A nanobody against a PRC-barrel domain-containing protein

The target is a PRC-barrel domain-containing protein, or possibly one domain of it. Its site combines a proline-rich loop and neighbouring hydrophobic strand residues with polar and acidic side chains on short helices.

Target sequence: MPAAFSAELSGRRVLDSRGDLLGTIVDLFIDDVGGEVLGLLLDLDHGLDPNLLPWPAFGEHLVIPTEEVASIDEDVHLNR

Starting nanobody (VHH) sequence: EVQLVESGGGLVQAGGSLRLSCVASGIDVSTSNLAWYRQPPGNERDWVATIMTGLIGYADSVKGRFTVSRDNAKNTLYLQMNSLEPEDTATYYCWDIRRDIWGQGTLVTVSS

Here is the predicted structure of the unmutated complex.
Amino acid sequence: MPAAFSAELSGRRVLDSRGDLLGTIVDLFIDDVGGEVLGLLLDLDHGLDPNLLPWPAFGEHLVIPTEEVASIDEDVHLNR
Amino acid sequence: EVQLVESGGGLVQAGGSLRLSCVASGIDVSTSNLAWYRQPPGNERDWVATIMTGLIGYADSVKGRFTVSRDNAKNTLYLQMNSLEPEDTATYYCWDIRRDIWGQGTLVTVSS
């Protein structure tokens, strides 16, 4: 994904498959070697425990693998 | 037909160590996003650790004690568990996240 695409996603809500809010997108997680987009950096909603989610942390944010994204419209919708 | 088979569980005293294995077939462990979960007796499954391309994450309760690794030649995911505590007692499962495939689990019992 191009770097300009990350600016368009920043701040979008991330919803699980039930439509519940998980948090908002901060940035892309990119493979340094090939420039490949590996995931989305999630700023987790205040009321959620990151240990309830299966995603690793990178700094203060969780990394959602790209394969977990079901669709993107005004929100980012996850497969689960 | 993806299969994940956990092994290496058993009875161990507090302070001890154990290495769990998850042998995969039908997928390539080296390129799969995989997780370890555990289910303490009478409780729900809890996240333990996840390995994805370029990143490994651990639950706070296991950081510094547990280590995830892959052996690509054996198509196997490992969970090295050190400094075990009675609260680590659980059935441990490996999970292929994208495919939503779970192994059968392996029981770890940590006695005080």
């Amino acid at each position: 994904m191009p770097a300009a695409f990350s600016a368009e996603l920043s701040g979008r809500r991330v919803l699980d498959s039930r439509g519940d809010l998980l948090g908002t997108i901060v940035d892309l997680f990119i493979d340094d070697v090939g420039g490949e987009v590996l995931g989305l950096l999630l700023d987790l909603d205040h009321g959620l425990d990151p240990n309830l989610l299966p995603w690793p942390a990178f700094g203060e944010h969780l990394v959602i693998p790209t394969e977990e994204v079901a669709s993107i419209d005004e929100d980012v919708h996850l497969n689960r | 037909e993806v299969q994940l088979v956990e092994s290496g569980g058993g009875l161990v005293q507090a302070g001890g160590s154990l290495r769990l294995s998850c042998v995969a077939s039908g997928i390539d462990v080296s390129t799969s996003n995989l997780a370890w979960y555990r289910q303490p007796p009478g409780n729900e499954r809890d996240w333990v650790a996840t390995i994805m391309t370029g990143l490994i994450g651990y639950a706070d309760s296991v950081k510094g004690r547990f280590t995830v690794s892959r052996d690509n030649a054996k198509n196997t995911l490992y969970l090295q568990m050190n400094s075990l505590e009675p609260e680590d007692t659980a059935t441990y499962y490996c999970w292929d996240i994208r495919r939503d495939i779970w192994g059968q689990g392996t029981l770890v019992t940590v006695s005080s």

Every structure and outcome here is computed, and none is measured. Numbering runs sequentially along each chain and follows no antibody scheme.

At the start, the binder's CDR2 residues T50, M52, T53 and L55 cover a patch formed by target F29, L38, P54, P56, F58, V63 and P65. Framework residues Y37, W47 and D60 meet the target stretch from N51 to P54. Binder N33 and R98 engage target E67, while binder W95, I97 and D100 engage target R80. Each design is made from, and compared with, the best one so far, called the baseline.

1. M52Y/L55V, both in CDR2, is predicted to weaken affinity greatly. In the baseline, M52 lies against target P56, V63 and P65, and L55 against target F29, P56, F58 and V63. The variant cannot be placed reliably. A rigid ring may fit poorly where flexible methionine sat, or valine may be too short, but the pair does not separate these effects. Neither change is kept.

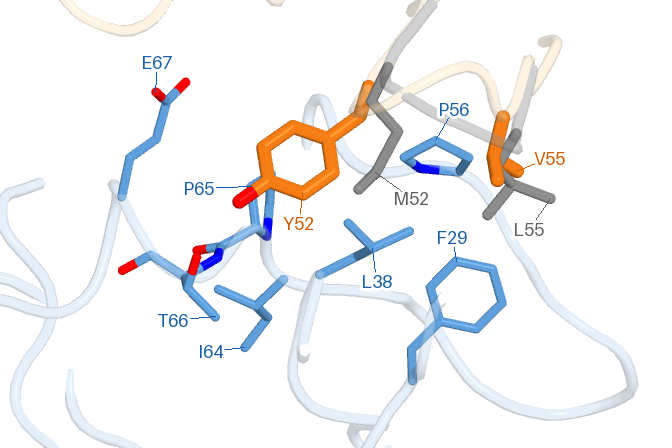
M52Y/L55V laid onto the earlier pose, with old side chains gray, new ones orange, and target F29, P56, P65 and their neighbours blue. Each close-up shows one of several predicted models, with close polar atoms joined by dashes; the text counts only contacts that most of the models share.

2. Introduced into the baseline, A59H/W95Y produces a gain in predicted binding. In CDR2, histidine rests against target N51, which alanine only grazed. In CDR3, tyrosine gives up tryptophan's contact with target P54 and most of that with R80. Binder Y37 gains a hydrogen bond to target R80 as I97 loses one, W47 leaves target N51, and R98 loses its salt bridge to target E67. The histidine contact may help outweigh these losses, though neither change is isolated. Both are carried forward.

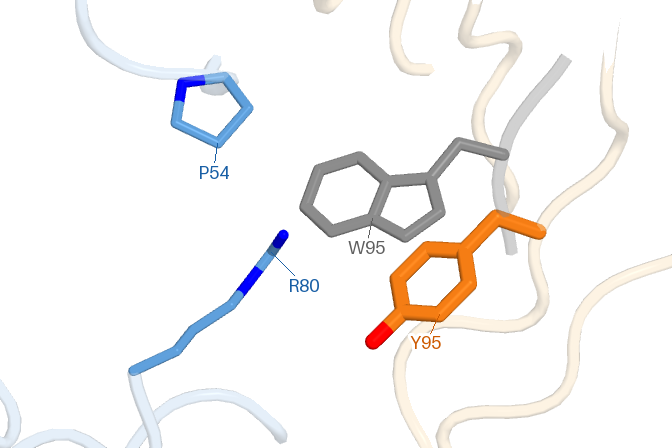
W95Y beside target P54 and R80.

3. If L55I/R98K is tested, it should come out ahead of the baseline. Isoleucine keeps leucine's contacts with target F29 and P56 and reaches F58 in place of V63. In CDR3, lysine lies against target E67 as arginine did, preserving a positive charge near the acid. These small differences do not clearly explain the gain. Both changes join the baseline.

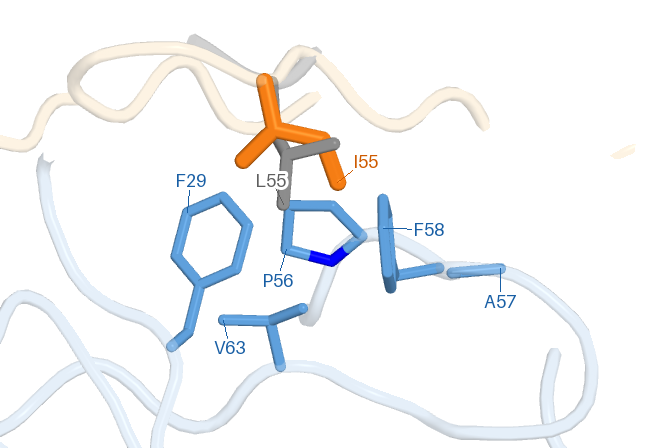
L55I among target F29, P56, F58 and V63.

4. G57N/Y95S sharply weakens modelled affinity. Binder G57, in CDR2, only brushes target P56, as Y95 does target R80, yet the variant finds no dependable binding position. Glycine may allow a close approach or backbone shape that asparagine cannot, and serine may remove aromatic bulk that supports the binding face. The baseline stands.

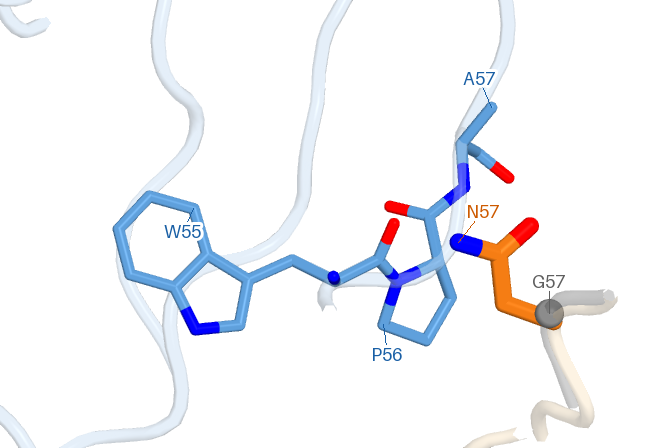
G57N laid onto the earlier pose, near target W55, P56 and A57.

5. Made in the baseline, H59A/K98R produces a loss in computed binding. Both changes restore starting residues. Alanine gives up the contact with target N51, and the backbone of binder D60 loses its hydrogen bond to the same residue. Arginine meets target E67 much as lysine does, so the looser hold on target N51 is the likelier cause. H59 and K98 stay.

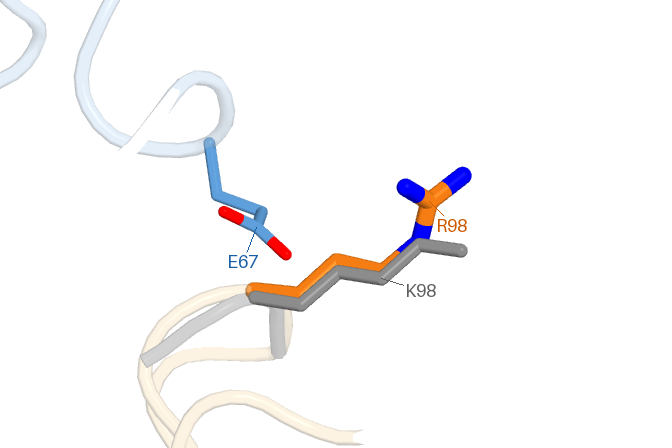
K98R next to target E67.

6. On testing, N33K/I55Y should fall behind the baseline. In CDR1, lysine replaces asparagine's hydrogen bond to target E67 with a salt bridge and adds hydrogen bonds to target T66 and the L38 backbone. Tyrosine bonds to the backbone of target A57 but leaves F58. Among other shifts, binder T50 loses its hydrogen bond to the target P54 backbone, M52 leaves target P56, and T53 leaves target L38. The larger side chains seem to gain polar contacts at the cost of unseating CDR2, and both are dropped.

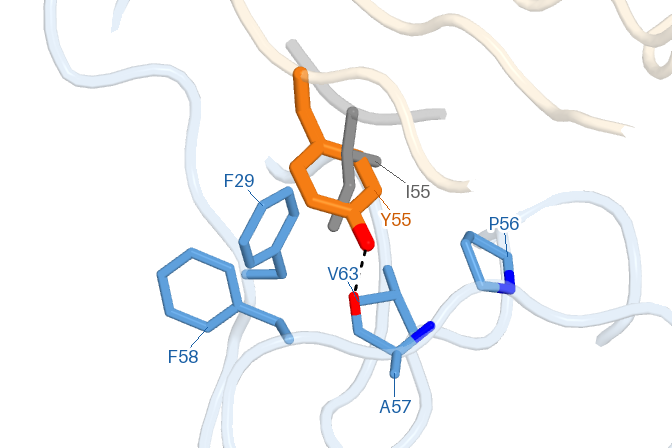
I55Y with target F29, P56, A57 and F58.

7. T50S/I55L is expected to weaken affinity severely. Baseline T50 hydrogen-bonds to the backbone of target P54 and leans on P56, while the variant has no reliable placement. Leucine served at binder position 55 in earlier baselines, so suspicion falls on serine. It retains a hydroxyl but lacks the methyl group that may orient it and fill space beside the target loop. The pair is discarded.

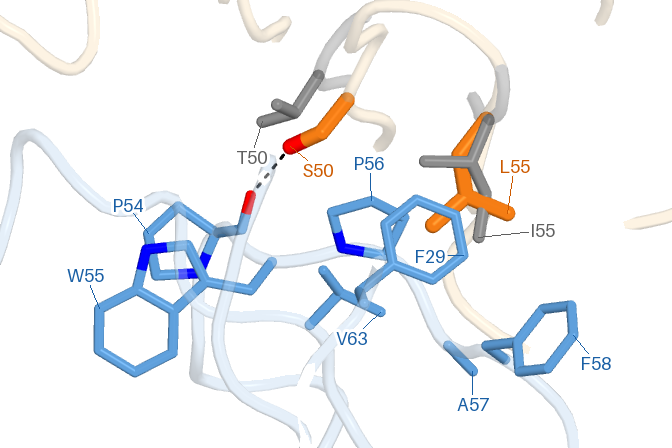
T50S/I55L with target F29, V63 and the loop from P54 to F58.

8. Introducing G54Q/I55A into CDR2 produces a loss in predicted binding. Where glycine only skimmed target F29, glutamine contacts target F29, D31 and L38 and hydrogen-bonds to D31. Alanine still meets target F29 and P56 but no longer reaches F58. The added contacts may not repay the lost hydrophobic bulk, or glycine's flexibility may itself matter. The baseline is unchanged.

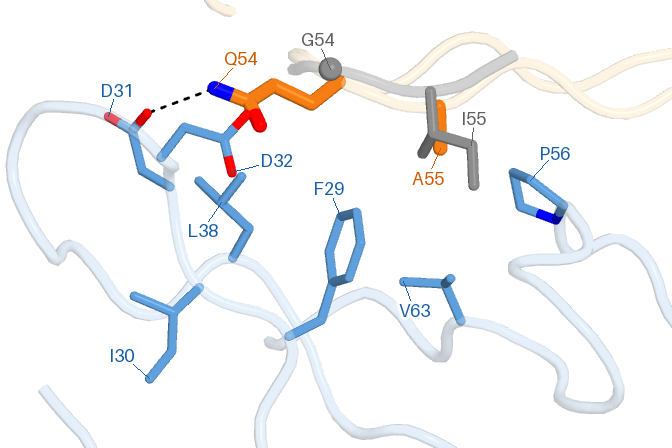
G54Q/I55A near target F29, D31, L38 and P56.

9. If T50L/I55E is tested, it should come out far behind the baseline. No trustworthy complex emerges, so the explanation rests on chemistry. Leucine has no hydroxyl to bond with the backbone of target P54, and glutamate brings a charge to the nonpolar patch of target F29, P56 and F58, on an already acidic protein. Either could be responsible, and neither is kept.

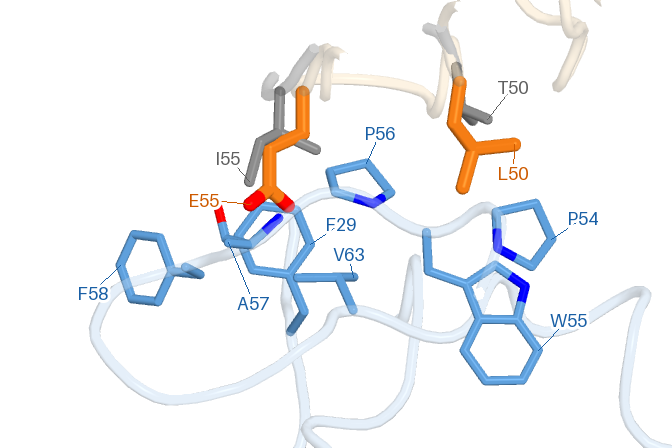
T50L/I55E laid onto the earlier pose, with target F29, P54, P56 and F58.

10. I97F, in CDR3, improves predicted affinity. Isoleucine rests only against target E68, whereas phenylalanine also reaches target P54 and P65. Binder W47 regains target N51, although Y37 loses its hydrogen bond to target R80. Aromatic rings stack well against prolines, which plausibly explains the benefit of this single change. F97 enters the baseline.

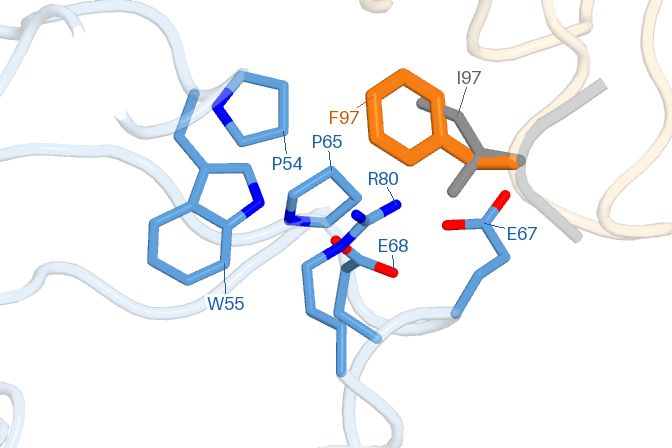
I97F among target P54, P65, E68 and R80.

11. Introduced into the baseline, N33M produces a large loss in modelled binding. Methionine touches target P65 but cannot replace asparagine's hydrogen bond to target E67, and binder F97 loses its contacts with target P65 and E68. The longer side chain may both remove a polar anchor and intrude on the ring's space. N33 is retained.

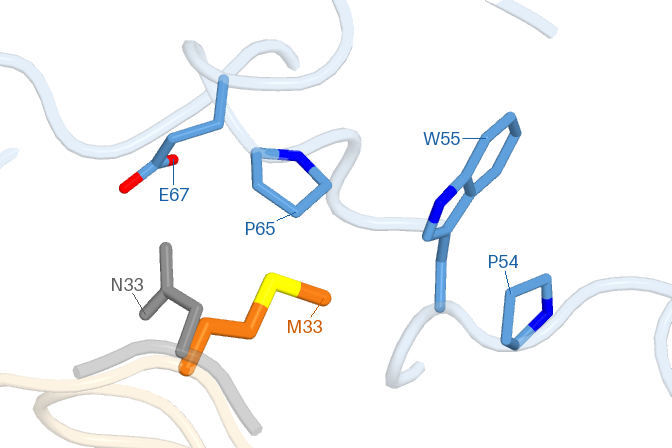
N33M near target P54, W55, P65 and E67.

12. Put to the test, I55V should come out about level with the baseline. Valine holds target F29 and P56 and gives up F58, so that last contact appears dispensable. This tolerance also points to M52Y as the likelier problem in design 1, although the background differs. With no gain, isoleucine stays.

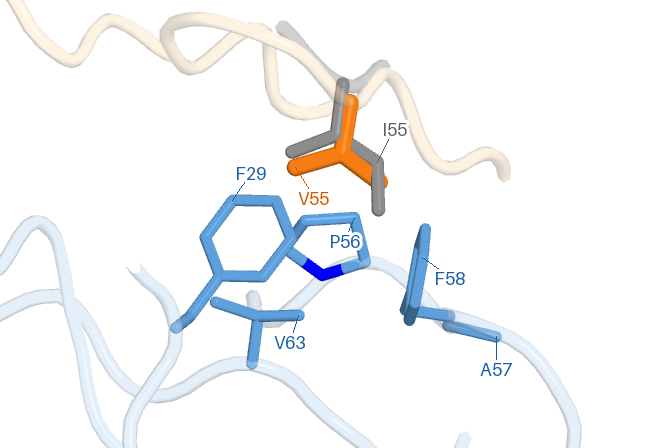
I55V facing target F29, P56 and F58.

13. I55L leaves computed affinity essentially as it is. Leucine keeps target F29 and P56 and trades F58 for V63, while binder F97 slips off target P65. The patch seems to accept several branched aliphatic shapes, which strengthens the case against T50S in design 7 and cautions against crediting L55I alone in design 3. The change is not adopted.

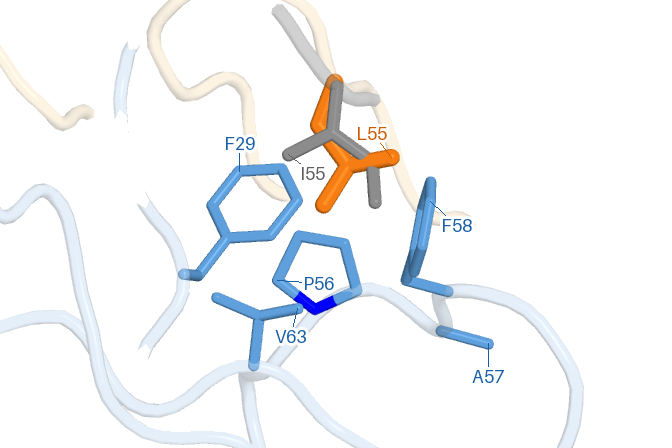
I55L facing target F29, P56, F58 and V63.

14. Placed in the baseline's CDR2, I56M produces no net change in predicted binding. Isoleucine and methionine both make only glancing contact with target P56, so this side chain probably contributes little to the interface. I56 remains.

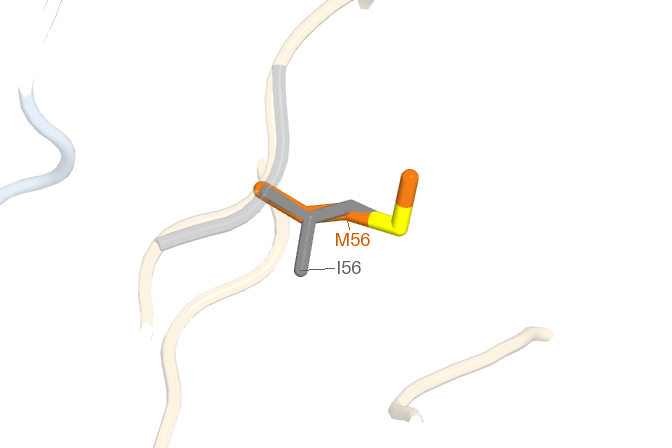
I56M, with no target residue close enough to be drawn.

15. If G57L is tested, it should finish far behind the baseline. Glycine has only marginal contact with target P56, yet with leucine the binder has no credible docking position. This change stands alone, so it shows that a residue with little contact can still be critical, perhaps because a side chain here crowds the target loop or distorts CDR2. Glycine stays.

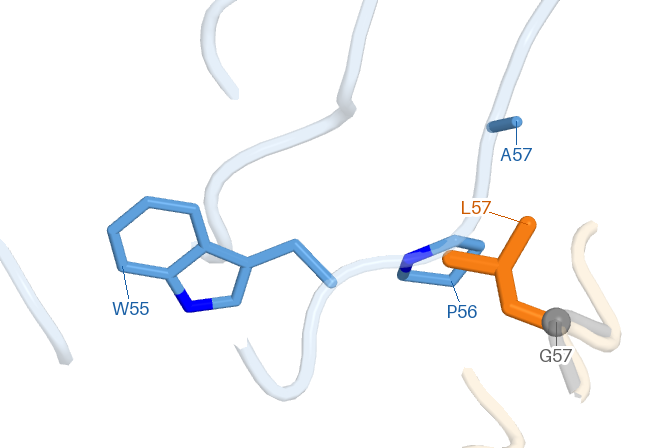
G57L laid onto the earlier pose, beside target W55, P56 and A57.

16. I55V/G57S is predicted to weaken affinity drastically. The variant yields no reliable complex in which to follow the baseline's contacts with target F29, P56 and F58. Valine alone is neutral in design 12, which implicates serine and suggests that even a small side chain is unwelcome at binder position 57. Neither change is kept.

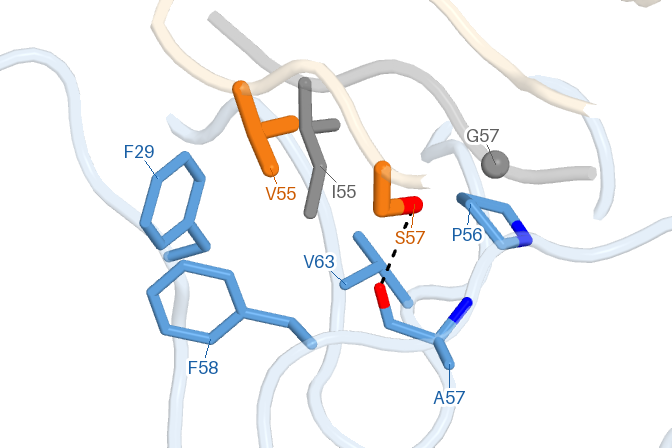
I55V/G57S with target F29, P56, A57, F58 and V63.

The best overall is design 10, which carries L55I/A59H/W95Y/I97F/R98K. It is predicted to bind far better than the starting nanobody, with moderate confidence in the modelled interface.

Final sequence: EVQLVESGGGLVQAGGSLRLSCVASGIDVSTSNLAWYRQPPGNERDWVATIMTGIIGYHDSVKGRFTVSRDNAKNTLYLQMNSLEPEDTATYYCYDFKRDIWGQGTLVTVSS

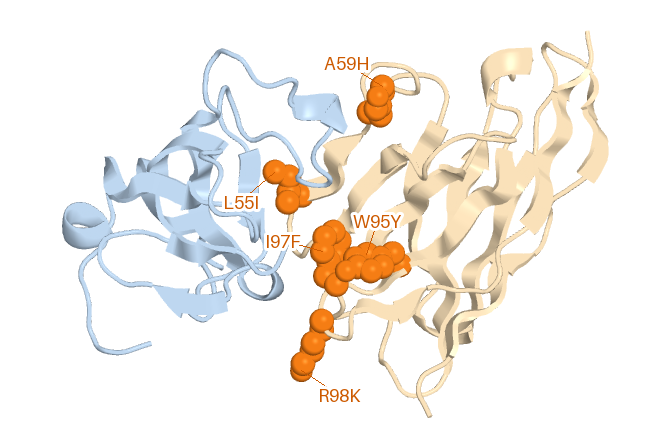
The whole final complex, with the target pale blue, the binder pale orange, and side chains that differ from the start as orange spheres.

The predictions favor a binder whose CDR2 fits closely against the target's proline-rich loop and the hydrophobic strands beside it. That means threonine at binder position 50 to bond with the target P54 backbone, flexible methionine at 52, T53 against target L38, and glycine at 57. Position 55 suits a branched aliphatic residue, with isoleucine, leucine and valine about equal, while position 56 accepts methionine as readily as isoleucine.

Around this core, they favor phenylalanine at 97 against target P54 and P65, and asparagine at 33 bonded to target E67. Binder H59 probably helps W47 and D60 hold target N51. Y95 and K98 belong to improved designs, but their separate contributions are unknown.

The clearest things to avoid are replacing binder G57 and putting methionine at 33. Paired changes also argue, less directly, against serine or leucine at 50, tyrosine at 52, lysine at 33, and a charged, aromatic or very small residue at 55. Extra hydrogen bonds bring no predicted gain in the designs where they come with a poorer fit of CDR2.